# Nanobody edits against the SprT-like protein of Lactiplantibacillus plantarum

Target, Protein SprT-like: MTDLELQQLVATISMHDFHRPFQHRAYFNARLRTTGGRYQLASHDIDINPKMLTDFDEATLIGVIKHELCHYHLHLTKRGYRHRDADFKRLLAQVGGSRYAPAPKQATARPYRYIYECQRCGRRYYRKRRMDTRRYTCGRCQGPIKLV

Starting nanobody (numbered sequentially, not by an antibody scheme): QVQLQESGGGLVQPGSSLRLSCAASGFPFLIYAMHWVRQAPGKGPEWVSIISHLGRNTNYATSVKGRFSISRDNPSKTLYLQMNSLRPEDSAVYYCARGPPYSGDYSGNLDDIDYRGQGTQVTVSS

All structures and binding outcomes here are computed predictions, with no experiment behind them.

## H53K

The H53K form of the binder is predicted to grip the target less tightly than the starting design, which serves as the reference. In CDR2, H53 hydrogen-bonds to target E58 and rests against target E58 and I62. Lysine keeps that packing and forms a salt bridge with E58, but the binder shifts and loses contacts with target T12, I13 and H16. A charge beside the hydrophobic I62 may cost more than the salt bridge returns.

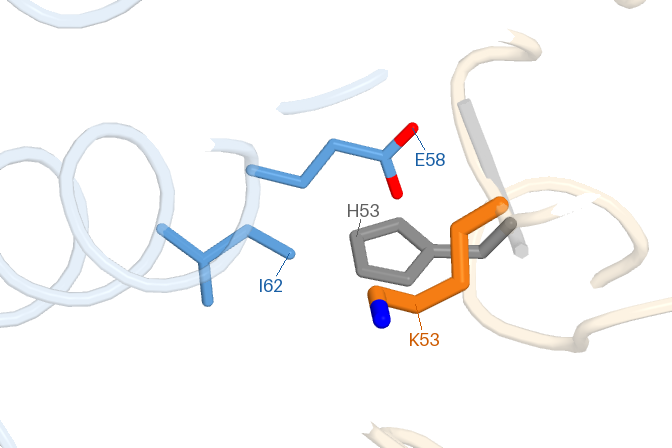
H53K, with the old side chain in gray, the new one in orange, and target E58 and I62 in blue. Throughout, dashed lines are the polar contacts of just the one model drawn; some don't hold up in repeat predictions, and the text doesn't count them.

## Y102R

For Y102R, the predicted call is far worse. In CDR3, Y102 lies against target I13, D17, I62 and K66 and hydrogen-bonds to D17. Arginine could in principle pair with that aspartate, but the mutant has no reliable pose, suggesting that charge cannot replace the ring.

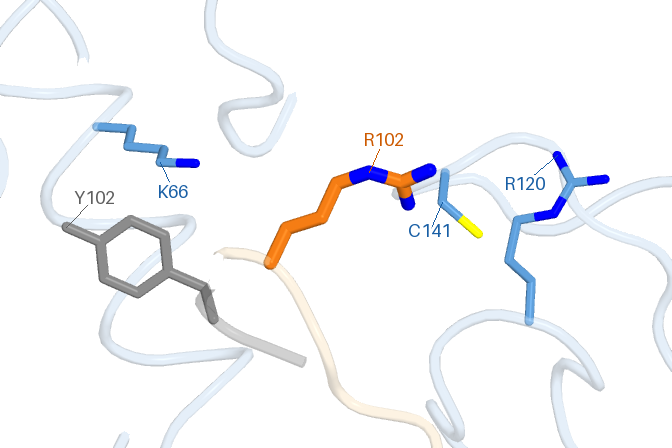
Y102R with target K66, R120 and C141, the old binder overlaid on the new pose.

## P101Q

With the P101Q edit, the binder is expected to bind less strongly. This CDR3 proline touches target H16, and glutamine keeps the contact while adding a hydrogen bond. The pose moves, however, and binder R56 loses its bond to the backbone of target L53. Proline's rigidity next to binder Y102 may be worth more than the added bond.

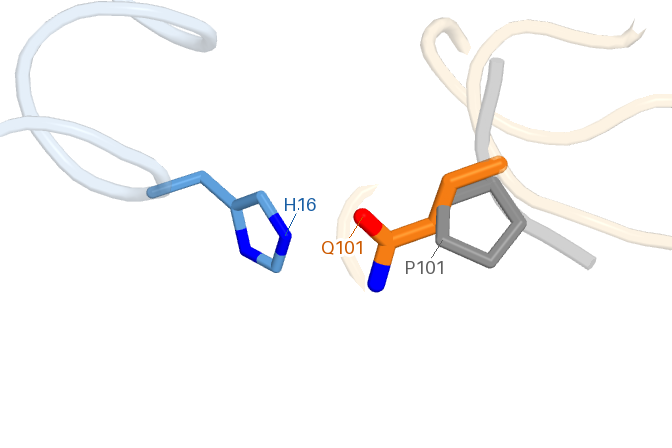
P101Q with target H16, the old binder overlaid on the new pose.

## R56K

In silico, the R56K mutant's affinity is on par with the reference. In CDR2, R56 contacts target L53 and E58, bonds to the backbone of L53, and bonds through its own backbone to E58. Lysine, also long and positive, reproduces all of this.

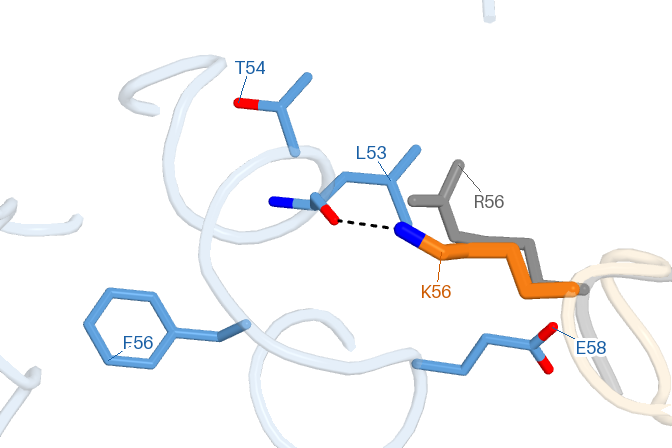
R56K with target L53, T54, F56 and E58.

## Y102W

The Y102W form is predicted to grip the target far less tightly. Tyrosine's packing and its bond to target D17 give way to an uncertain placement of the binder. Aromatic character alone seems insufficient: tryptophan is bulkier and lacks the hydroxyl.

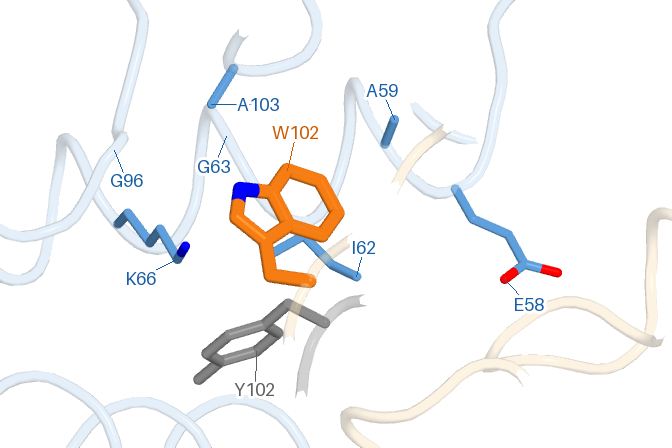
Y102W with nearby target residues, including E58, I62 and K66.

## Y102A

The computed verdict on Y102A is far worse. Alanine removes both the ring that meets target I13 and I62 and the hydroxyl suited to target D17, and no dependable pose emerges. The site probably needs tyrosine's particular combination of shape and hydrogen bonding.

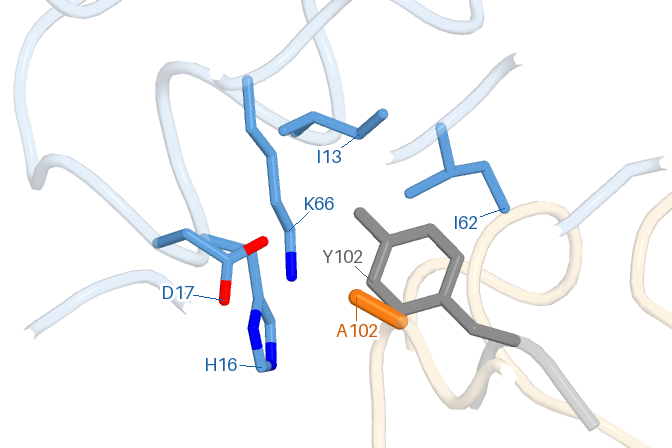
Y102A with target I13, H16, D17, I62 and K66.

## L54Y

If the binder carries L54Y, it is expected to bind less strongly. In CDR2, L54 sits against target L9 and E58, with a backbone bond to E58. Tyrosine retains these and also reaches target M1 and E5. The binder moves, gaining polar contacts elsewhere but losing packing on target Q8 and H16 and the bond to target L53. The larger ring may displace its neighbours from a better fit.

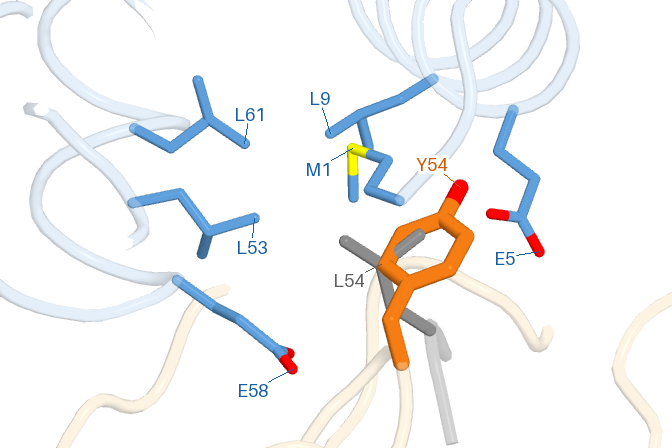
L54Y with target M1, E5, L9, L53, E58 and L61.

## R56H

The modelled affinity of R56H matches the reference. Histidine gives up arginine's bond to the backbone of target L53, yet keeps the packing on target L53 and E58 and the backbone bond to E58. The lost bond therefore looks dispensable.

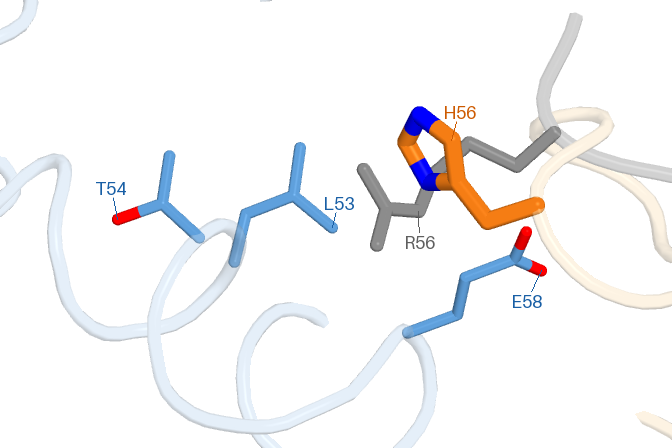
R56H with target L53, T54 and E58.

## G104D

The G104D form is predicted to hold the target about as tightly as the reference. In CDR3, G104 has no consistent partner, whereas aspartate forms salt bridges with target R123 and R140 in a shifted pose. Binder G55 loses its bond to target E58, and binder L30 leaves target T12. These losses, or the cost of stripping water from charges, may cancel the gain.

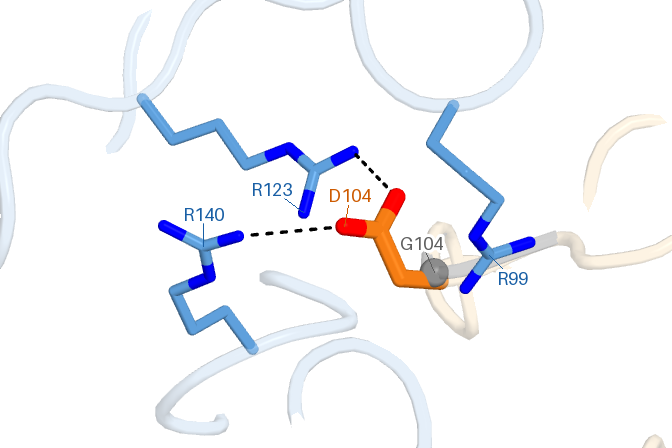
G104D with target R99, R123 and R140, the old binder overlaid on the new pose.

## S52P

For S52P, the predicted call is worse. In CDR2, S52 hydrogen-bonds to target E58, which proline only grazes. Binder H53 and L54 lose their bonds to E58 too. Proline has no hydrogen-bond donor and restricts the backbone, so it plausibly distorts the loop around this carboxylate.

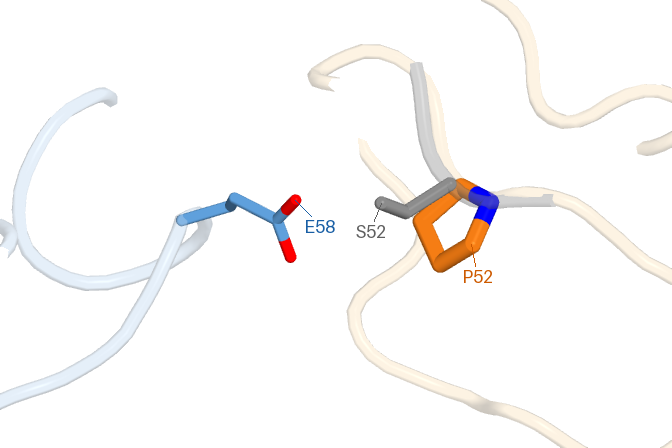
S52P with target E58, the old binder overlaid on the new pose.

## R56S

With R56S, the binder is expected to bind about as strongly as before. Serine loses arginine's contacts with target L53, but keeps the backbone bond to target E58 and adds a side-chain bond to it. Every residue tried here preserves that backbone bond, which may matter more than side-chain length or charge.

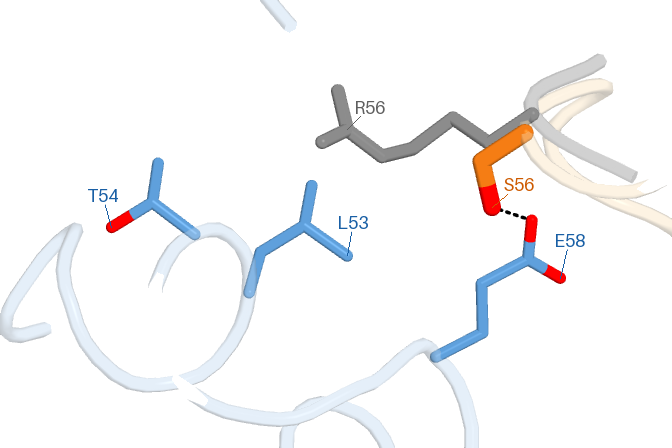
R56S with target L53, T54 and E58.

## H53A

In silico, the H53A mutant's affinity improves over the reference. Histidine's side-chain bond to target E58 and its packing on target E58 and I62 disappear, and alanine bonds to E58 through its backbone instead. Removing the polar ring may let CDR2 settle more favourably around the glutamate. H53A becomes the reference.

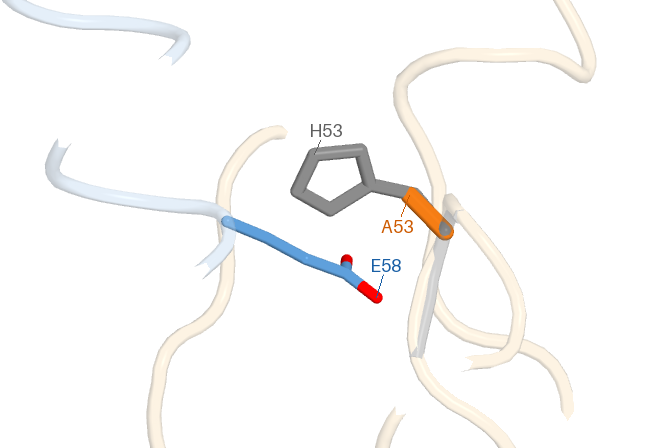
H53A with target E58, the old binder overlaid on the new pose.

## A53F

The A53F form is predicted to grip slightly more tightly. Where alanine offers only a backbone bond, phenylalanine restores packing against target E58 and I62. Given the histidine and lysine results, the position appears to have room for bulk but to prefer it nonpolar. A53F is carried forward in the reference.

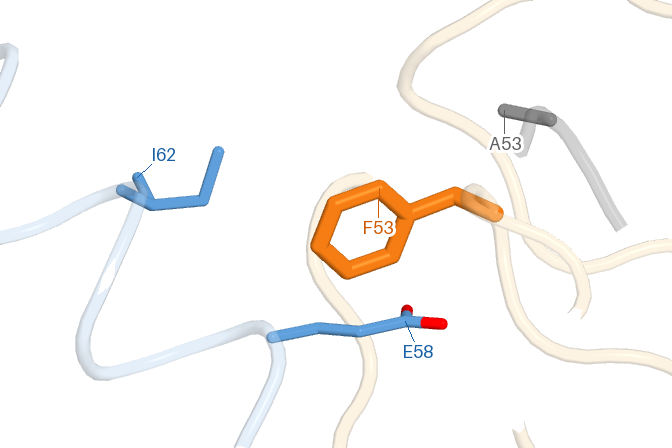
A53F with target E58 and I62.

## L30N

The computed verdict on L30N is no real difference. In the reference, CDR1 residue L30 touches target L9. Asparagine keeps that contact and adds packing and a hydrogen bond with target T12, so this spot seems to accept either polar or hydrophobic chemistry. The reference keeps leucine.

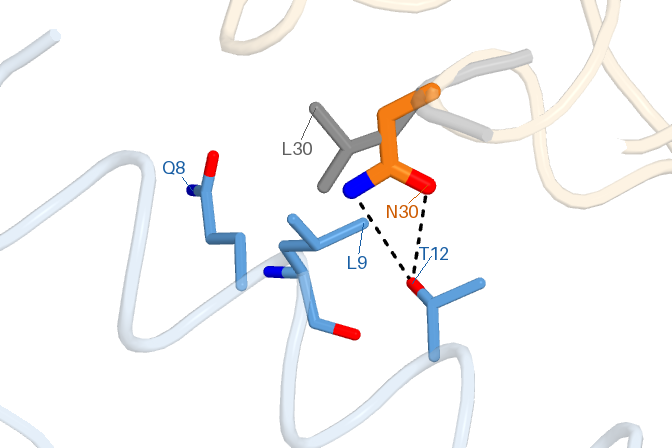
L30N with target Q8, L9 and T12.

## G104I

If the binder carries G104I, it is expected to bind about as strongly as the reference. Unlike glycine, isoleucine finds a partner in target R127, which also forms a salt bridge with binder D105. As with aspartate, extra contacts from this part of CDR3 bring no clear benefit, and glycine stays.

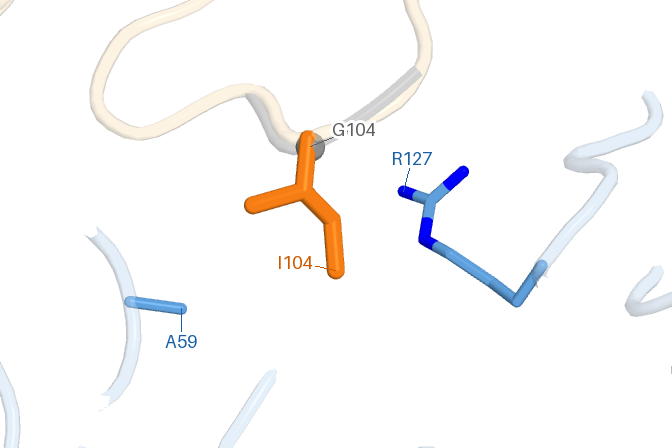
G104I with target A59 and R127, the old binder overlaid on the new pose.

## A33P

The modelled affinity of A33P improves slightly over the reference. Neither residue at this CDR1 position makes steady contact with the target, so contacts do not explain the gain. The pose shifts, and proline may help by stiffening the loop. A33P joins F53 in the reference.

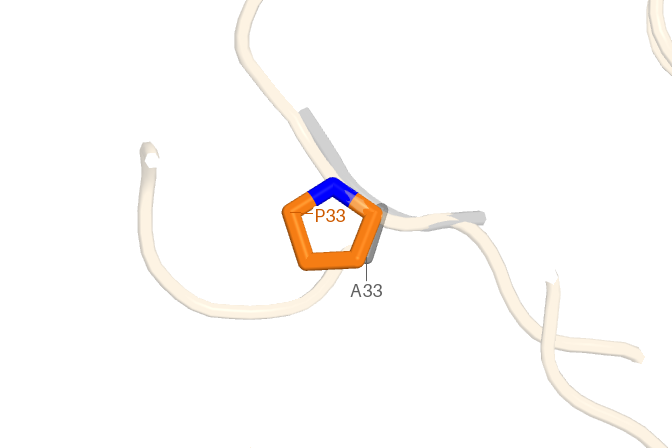
A33P, with no target residue close enough to draw.

## F53L

The F53L form is predicted to grip about as tightly as the reference. Leucine loses phenylalanine's packing on target E58 but keeps the backbone bond to it and the contact with target I62. Hydrophobic character seems sufficient without an aromatic ring. The reference retains phenylalanine.

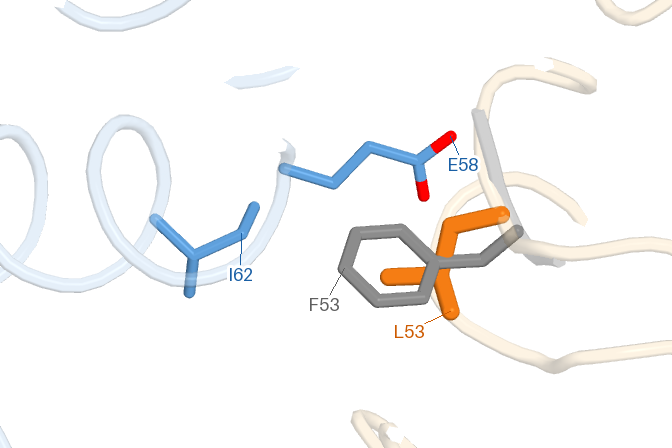
F53L with target E58 and I62, the old binder overlaid on the new pose.

## N57T

For N57T, the predicted call is essentially no difference. Asparagine and threonine both only brush target E58, so this CDR2 side chain probably contributes little directly. The edit is not carried forward.

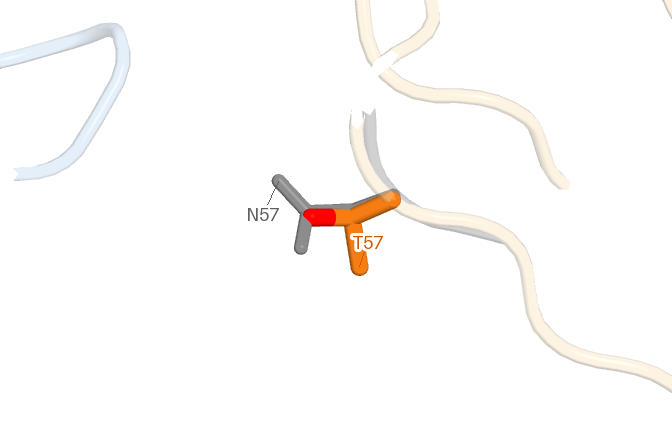
N57T, the old binder overlaid on the new pose, with no target residue close enough to draw.

## A33P/H53F

The best design is A33P/H53F. It is predicted to bind far better than the starting nanobody, although confidence in its modelled interface is only moderate.

Final sequence: QVQLQESGGGLVQPGSSLRLSCAASGFPFLIYPMHWVRQAPGKGPEWVSIISFLGRNTNYATSVKGRFSISRDNPSKTLYLQMNSLRPEDSAVYYCARGPPYSGDYSGNLDDIDYRGQGTQVTVSS

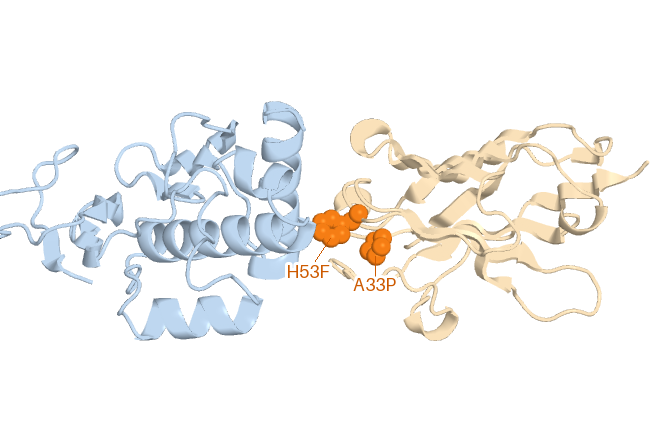
The whole final complex, with the target in pale blue, the binder in pale orange and the A33P/H53F side chains as orange spheres.

## What this target wants from a binder

The predictions favour two anchors on a mostly helical surface. One is binder Y102, lying against target I13, I62 and K66 and bonding to target D17. Arginine, tryptophan and alanine all bring large predicted losses there, so tyrosine is the residue to keep.

The other is CDR2, which surrounds target E58 with hydrogen bonds from the S52 side chain and the backbone of binder residues 53 to 56. The models prefer serine over proline at 52, a nonpolar residue at 53, and leucine over the bulkier tyrosine at 54. Phenylalanine or leucine at 53 reaches target I62, though the clearest step comes from simply replacing histidine with alanine.

Around these anchors, binder L30 meets target Q8 and L9, and binder I31 meets target H16. Proline is favoured over glutamine at binder position 101 and slightly over alanine at 33, possibly for loop shape. Binder positions 30, 56, 57 and 104 tolerate the substitutions tried without clear gain.

The predictions argue against replacing binder Y102, disturbing the CDR2 bonds to target E58, or adopting an edit just because it adds a contact. H53K, P101Q and L54Y each gain an interaction, and each is predicted to bind less well.